The target was the bacterial general stress protein CsbD.

Target sequence: MDWNSAQANWQQFRCEVHANWRRLTCGHLDAIAGRRACLANKIEEAYGVTGDVAEQQIKSFEARNQHPRPVSFR

Starting binder sequence: SEAEEEAERIYGELFRRDMKEAFKLIDEYLAKGKITEEQKYELLWRIFKKFDELYEEFVAGRPEKVKKIVDELESEMLKALLEAIRAIQ

Modelled complex:
Amino acid sequence: MDWNSAQANWQQFRCEVHANWRRLTCGHLDAIAGRRACLANKIEEAYGVTGDVAEQQIKSFEARNQHPRPVSFR
Amino acid sequence: SEAEEEAERIYGELFRRDMKEAFKLIDEYLAKGKITEEQKYELLWRIFKKFDELYEEFVAGRPEKVKKIVDELESEMLKALLEAIRAIQ
Repeated sequence: MDWNSAQANWQQFRCEVHANWRRLTCGHLDAIAGRRACLANKIEEAYGVTGDVAEQQIKSFEARNQHPRPVSFR
Repeated sequence: SEAEEEAERIYGELFRRDMKEAFKLIDEYLAKGKITEEQKYELLWRIFKKFDELYEEFVAGRPEKVKKIVDELESEMLKALLEAIRAIQ
């Protein structure tokens, strides 16, 4: 997954992010604007997890979203 | 707290259920050519915002009354989606 593409297509990609981290509000996601480091910080804050845990969650998300897709249920 | 954990569990169930219904309606409109791919993602985002607003009301409104709020939320989500579709038409 390419975060430069995520920034360029944030209107679509933010739906995928919201489906994966439901504690991140639409306002949080608009502020993140496809910036991976901002996403990591918001995950740490919203979930009360360490940077290592947030990084592992983002890596798992990256593996699942190698090709942008419509939001799906989990 | 246990109340917060229960609210999180209920929030997850509602989000998954309501998004399934939202996808169904949006995909029907897309297949009929009534909306574009860009409009699909705009509609989803509007529904996400509505869900976030109602979820905050749940947390403030006491988890023990969640059942009664769920029935109202389901109706409001569909109404909000239909209004959003009308607004972009």

All structures and binding outcomes here were predicted by computation, and none was measured in an experiment.

## Mutant 1

The binder swaps p.Arg16Lys in helix 1 and p.Trp45Leu and p.Phe48Met in helix 2 were disfavored relative to the starting design, which remained the baseline. They kept a positive charge at position 16 and replaced two aromatic rings with smaller nonpolar groups. Neither binder could be placed reliably on the target, so contacts offered no explanation.

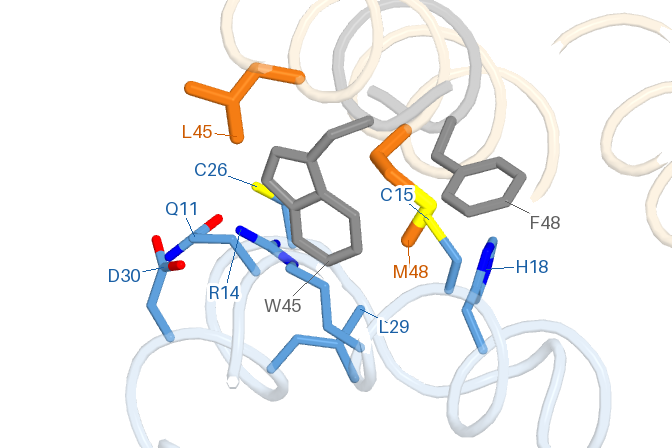
Binder swaps p.Trp45Leu and p.Phe48Met, with old side chains in gray, new ones in orange, and target Gln11, Arg14, Cys15, His18, Cys26, Leu29 and Asp30 in blue. These views use one predicted model apiece and draw its polar contacts as dashes; the description keeps to bonds found in a majority of the models.

## Mutant 2

The calculation disfavored p.Glu42Tyr with p.Trp45Ser, and the baseline stood. In binder helix 2, an acid became an aromatic residue and a large indole gave way to a small hydroxyl side chain. The binding geometry was uncertain both before and after.

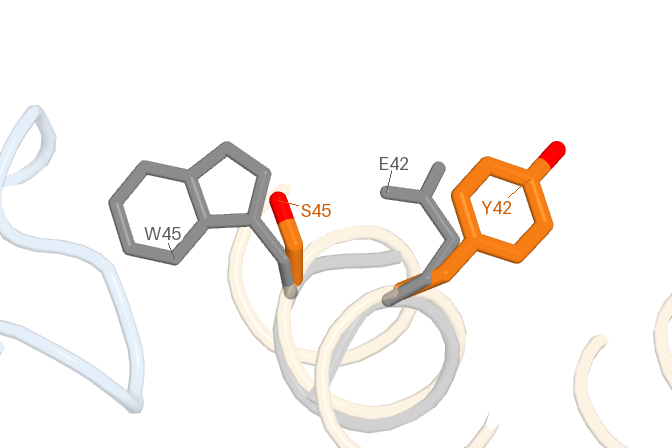
Binder swaps p.Trp45Ser and p.Glu42Tyr, with the old binder overlaid on the new pose and no target residue near enough to draw.

## Mutant 3

Together, p.Phe15Met, p.Phe23Ala and p.Tyr41Phe were disfavored and dropped. They removed two rings from binder helix 1 and a hydroxyl from helix 2. With no dependable model of either complex, the decline could not be traced to an interaction.

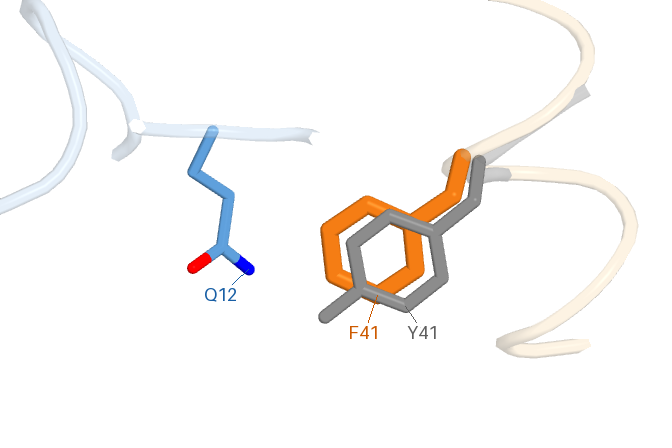
Binder swap p.Tyr41Phe beside target Gln12, with the old binder overlaid on the new pose.

## Mutant 4

The pair p.Glu42Asp and p.Phe48Asp was disfavored against the starting design, which stayed in place. One swap shortened an acid in binder helix 2, and the other put a short acid where a ring had been. The binder still had no well-defined position on the target.

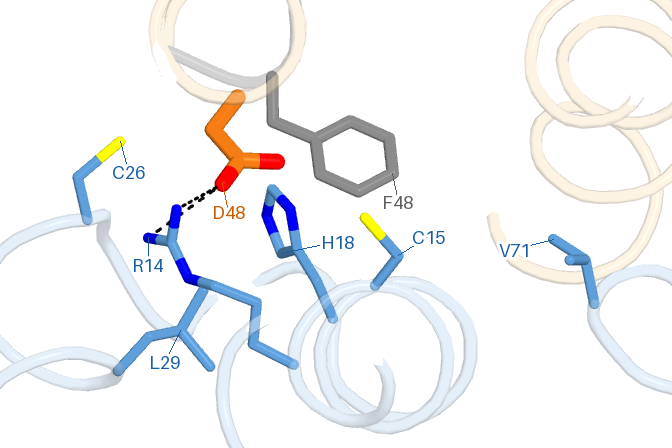
Binder swap p.Phe48Asp with target Arg14, Cys15, His18, Cys26, Leu29 and Val71.

## Mutant 5

The combination of p.Glu4Arg, p.Arg16Leu and p.Phe48Glu was strongly favored by the calculation, and all three swaps entered the baseline. The previously uncertain complex now had a defined interface. Binder Leu16, in helix 1, rested against target Cys15, Glu16 and Ala19, where the small cysteine and alanine side chains plausibly suited a nonpolar partner. Binder Glu48, in helix 2, formed a salt bridge with target Arg14, hydrogen-bonded to His18 and lay against His18 and Cys26.

Glutamate reaches one methylene farther than the aspartate of mutant 4, which may have mattered, although the accompanying swaps also differed. Binder Arg4, in helix 1, sat near target Arg23, a potentially repulsive pairing. No single swap could be credited with the gain.

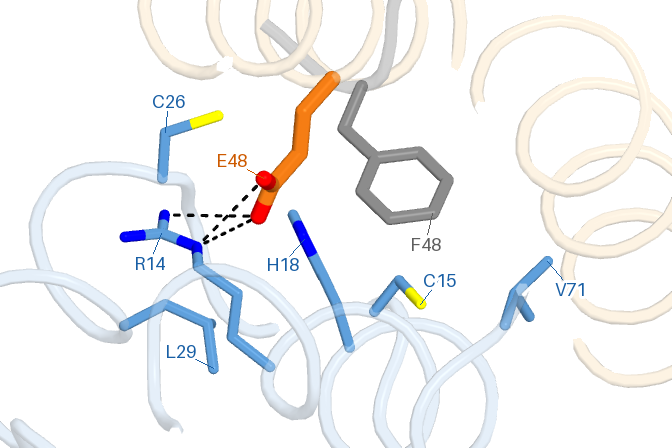
Binder swap p.Phe48Glu with target Arg14, Cys15, His18, Cys26, Leu29 and Val71.

## Mutant 6

Against the new baseline, p.Asp18Ser with p.Gly61Pro was disfavored and was not kept. Neither binder position, in helix 1 and a loop respectively, touched the target consistently before or after. Elsewhere, binder Asp52 lost its packing against target Thr25. Proline restricts the backbone far more than glycine does, so an indirect shift from the loop was one possible cause.

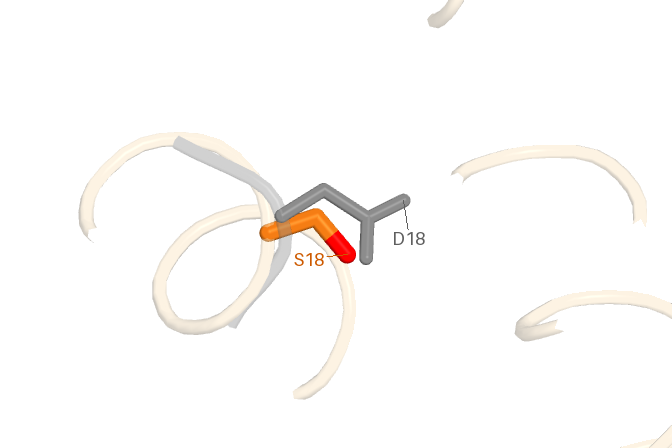
Binder swap p.Asp18Ser, with no target residue close enough to show.

## Mutant 7

The swaps p.Asp27Asn, p.Ser75Arg and p.Ala84Val were strongly disfavored, leaving the baseline unchanged. Binder Asp27, in helix 1, had hydrogen-bonded to target Ser72 and leaned on Arg74, whereas Asn27 held no lasting contact. Positions 75 and 84, in binder helix 3, were outside the interface in both designs. The lost contacts were the visible change, but that did not establish them as the cause.

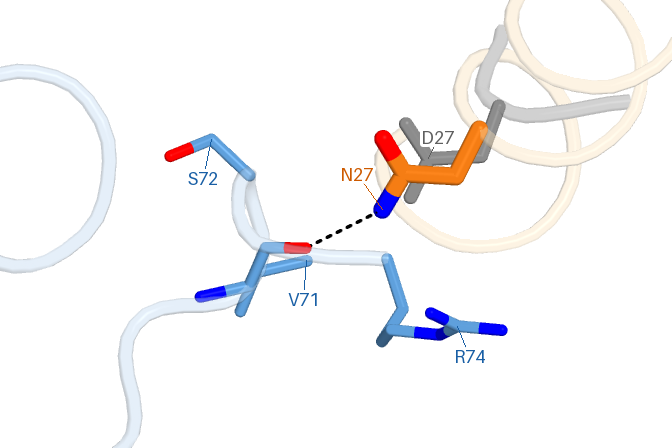
Binder swap p.Asp27Asn with target Val71, Ser72 and Arg74.

## Mutant 8

Pairing p.Ile26Val in binder helix 1 with p.Val66Ile in helix 3 was disfavored, and neither was retained. One branched side chain lost a carbon and the other gained one. Old and new residues alike lacked persistent target contacts, so the interface did not account for the result.

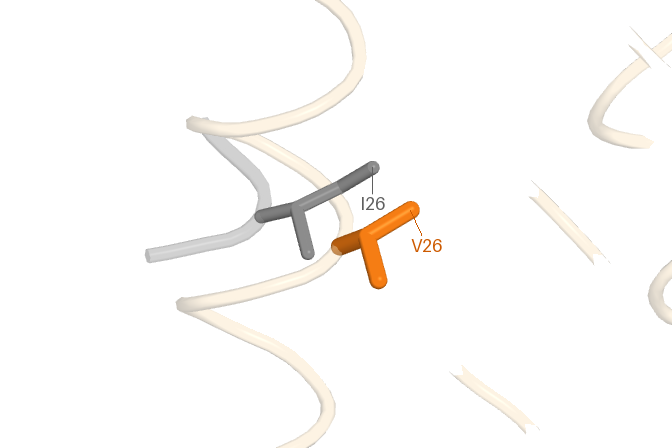
Binder swap p.Ile26Val, with no target residue within drawing range.

## Mutant 9

The calculation strongly disfavored p.Ile26Val combined with p.Ala87Ser, and the baseline held. Neither binder Ile26 nor Ala87, near the end of helix 3, had steadily engaged the target, yet the mutant could no longer be positioned with confidence. The swap shared with mutant 8 suggested that Ile26 might support the binder's own fold, but it was never tested alone.

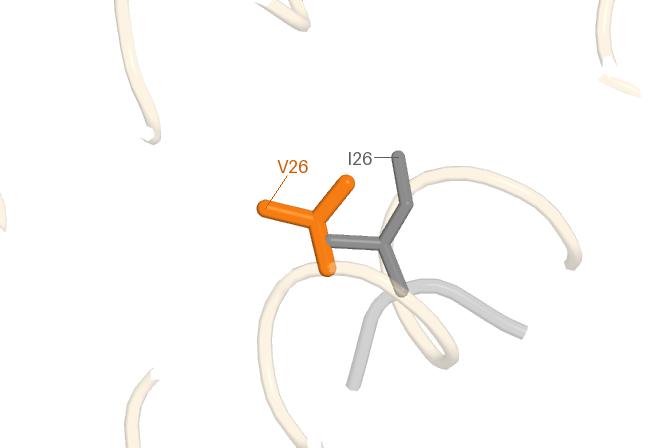
Binder swap p.Ile26Val in this mutant, with no target residue near enough to appear.

## Mutant 10

Three swaps in binder helix 1, p.Phe15Val, p.Leu16Lys and p.Phe23Tyr, were strongly disfavored and discarded. In the baseline, Phe15 covered target Cys15, His18 and Ala19, while Leu16 met target Cys15, Glu16 and Ala19. Binder Phe23 lay against target Gln12, Val71 and Ser72.

The mutant had no reliable binding arrangement. Shrinking one nonpolar side chain and charging its neighbor probably spoiled the packing around target Cys15 and Ala19, though the new hydroxyl at binder position 23 could also have contributed.

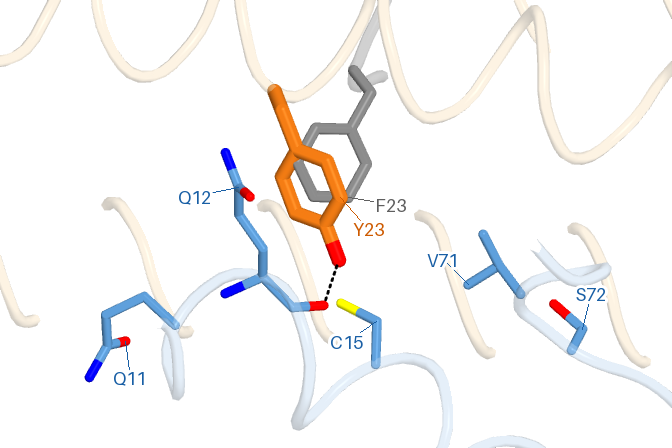
Binder swap p.Phe23Tyr with target Gln11, Gln12, Cys15, Val71 and Ser72.

## Mutant 11

The set p.Glu8Gln, p.Leu16Met and p.Asp27Gln, all in binder helix 1, was strongly disfavored, so the baseline was kept. Binder Glu8 had formed a salt bridge with target Arg23, Leu16 had covered the patch around target Ala19, and Asp27 had met target Ser72 and Arg74. After the swaps, the placement became uncertain. Neutral glutamine cannot preserve a salt bridge, and flexible methionine may have fitted less snugly than leucine, but these effects were not separated.

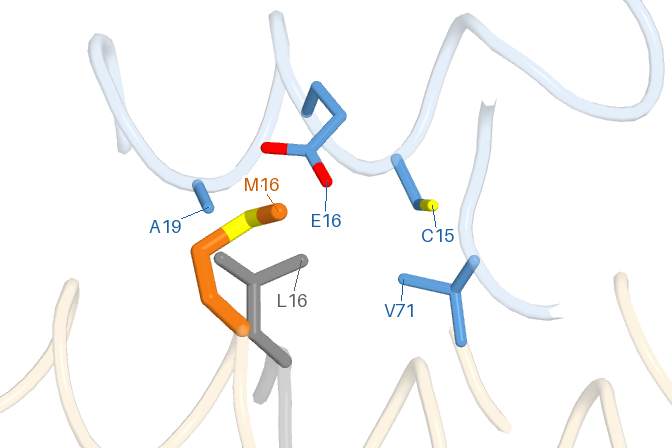
Binder swap p.Leu16Met with target Cys15, Glu16, Ala19 and Val71, the mutant superimposed on the earlier design's pose.

## Mutant 12

With p.Phe23Tyr, p.Asp52Thr and p.Tyr55Gln, the binder was strongly disfavored and the baseline stayed. In helix 2, binder Asp52 had made a salt bridge to target Arg22, hydrogen-bonded to His18 and the Cys26 backbone, and touched Thr25. Binder Tyr55 had lain along target Arg22 and Arg23.

No trustworthy pose emerged for the mutant. Threonine lacks the carboxylate behind that polar network, and glutamine lacks a broad ring to set against arginine, so either loss was a plausible cause. The helix 1 swap p.Phe23Tyr, shared with mutant 10, also remained a suspect.

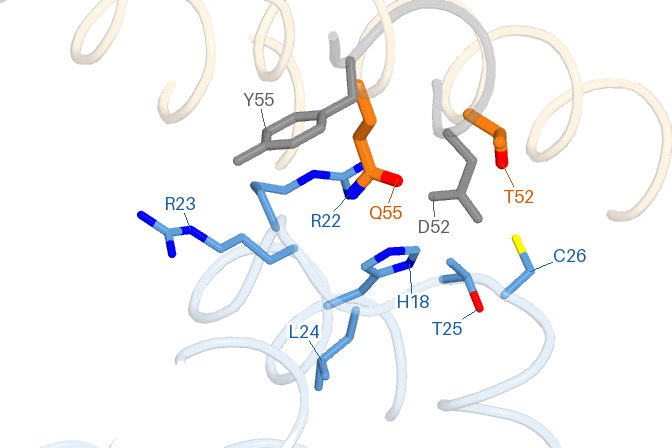
Binder swaps p.Asp52Thr and p.Tyr55Gln with target His18, Arg22, Arg23, Leu24, Thr25 and Cys26, the mutant superimposed on the earlier design's pose.

## Mutant 13

The calculation favored p.Asp27Asn with p.Leu82Glu, and both were carried into the baseline. Binder Asn27 gave up the aspartate's contacts with target Ser72 and Arg74, while position 82 in helix 3 had no sustained target contact as either residue. The contacts therefore did not explain the gain. The result did show that the Asp27 interactions were dispensable here, shifting suspicion for mutant 7 toward its helix 3 swaps.

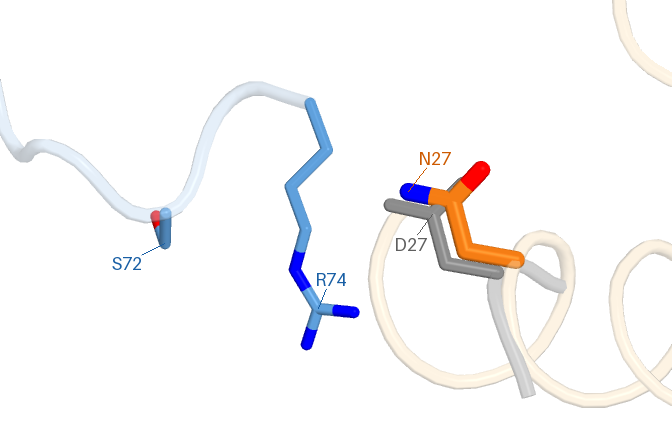
Binder swap p.Asp27Asn with target Ser72 and Arg74.

## Mutant 14

Compared with the updated baseline, p.Phe15Val plus p.Glu48Gln was strongly disfavored and set aside. Binder Phe15 had covered target Cys15, His18 and Ala19, and binder Glu48 had engaged target Arg14, His18 and Cys26. The mutant's position on the target was unresolved. Glutamine keeps glutamate's length but lacks the charge that paired with Arg14, and valine covers less surface than phenylalanine. Either swap may have undermined the packing and bonding around His18.

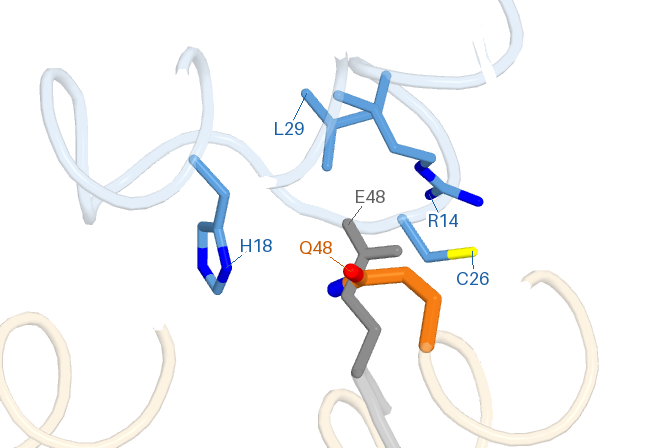
Binder swap p.Glu48Gln with target Arg14, His18, Cys26 and Leu29.

## Mutant 15

The swaps p.Trp45Leu, p.Lys67Phe and p.Leu81Arg were strongly disfavored, and none was adopted. Binder Trp45 had rested on target Cys26 and hydrogen-bonded to Asp30, while Lys67 and Leu81 in binder helix 3 had no regular target partners. The modelled complex became unreliable. Leucine cannot donate the indole's hydrogen bond, although disruption of the binder's fold by the other swaps was also possible.

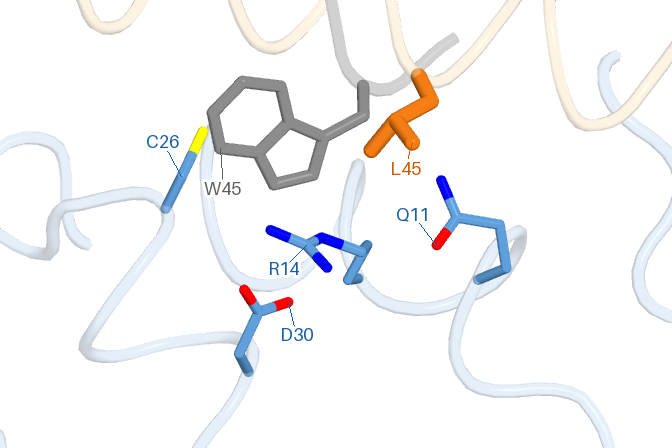
Binder swap p.Trp45Leu with target Gln11, Arg14, Cys26 and Asp30.

## Mutant 16

Combining p.Trp45Leu with p.Lys50Arg and p.Ser75Arg was strongly disfavored, and the baseline was unchanged. Binder Leu45 only grazed target Arg14, and the tryptophan's contacts with Cys26 and Asp30 were gone. Binder positions 50 and 75, in helices 2 and 3, stayed out of the interface. This supported a role for the indole's size and hydrogen bond, with the caveat that p.Ser75Arg had also appeared in mutant 7.

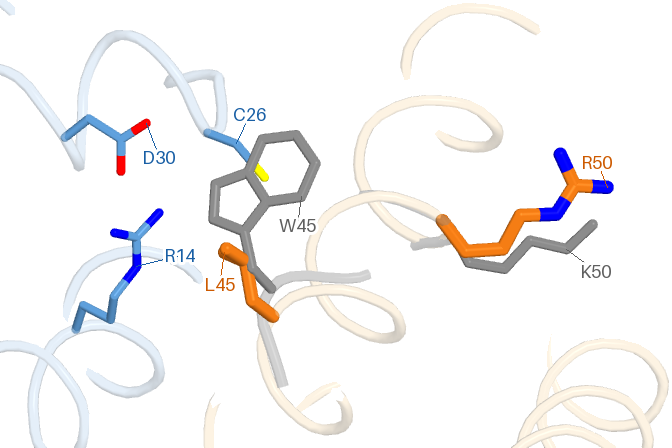
Binder swaps p.Trp45Leu and p.Lys50Arg with target Arg14, Cys26 and Asp30.

## Mutant 17

The calculation strongly disfavored p.Ile35Val in a binder loop together with p.Ala84Val in helix 3, and both were dropped. Neither position made a stable target contact in either design, leaving no direct explanation. Valine suits helices less well than alanine, so p.Ala84Val might have strained the binder both here and in mutant 7.

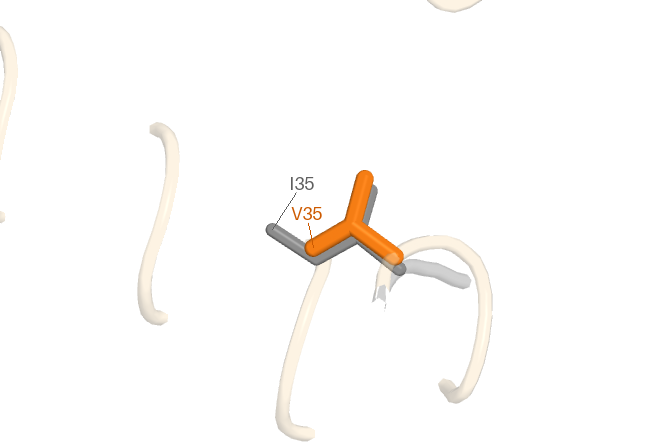
Binder swap p.Ile35Val, with no target residue close enough to include.

## Final design

The best design was mutant 13, which carried p.Glu4Arg, p.Arg16Leu, p.Asp27Asn, p.Phe48Glu and p.Leu82Glu. It was strongly favored over the starting binder, and its interface was predicted with confidence.

Final binder sequence: SEAREEAERIYGELFLRDMKEAFKLINEYLAKGKITEEQKYELLWRIEKKFDELYEEFVAGRPEKVKKIVDELESEMLKALEEAIRAIQ

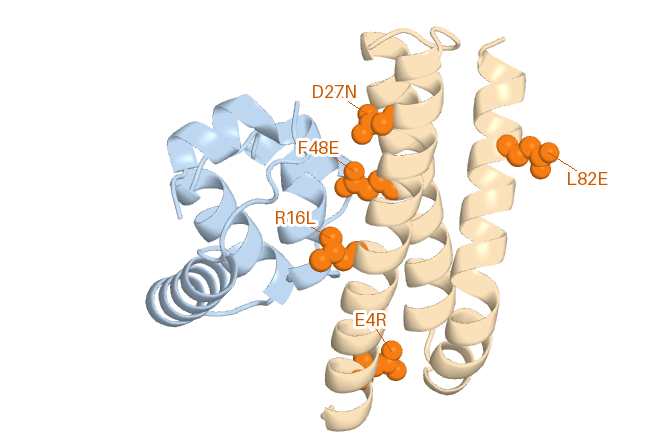
The whole final complex, with the target in pale blue, the binder in pale orange and side chains that differ from the start as orange spheres.

## What the predictions favored

The predictions favored nonpolar packing from binder helix 1 against the target helix bearing Cys15 and Ala19. Binder Phe15, Leu16 and Met19 covered that patch, with Phe23 against target Gln12. Aromatic side chains extended the interface: binder Tyr11 and Tyr55 lay against target Arg22, and Tyr41 touched target Gln11 and hydrogen-bonded to Gln12. Binder Trp45 supplied both a broad surface for target Cys26 and a hydrogen bond to Asp30.

They also favored acids facing the target's arginines. Binder Glu8 paired with target Arg23, Glu48 with Arg14, and Asp52 with Arg22, and the latter two acids also hydrogen-bonded to target His18. Because swaps always came in groups, the need for each side chain remained an inference.

On these predictions, the changes to avoid were shrinking binder Phe15, Trp45 or Tyr55, placing a positive charge at position 16, adding a hydroxyl to Phe23, and neutralizing the acids at 8, 48 or 52. Even conservative swaps outside the interface, as at Ile26 and Ala84, recurred in disfavored mutants. The favored binder kept those framework residues and offered the target a hydrophobic patch, flanking aromatic rings and carboxylates within reach of its arginines.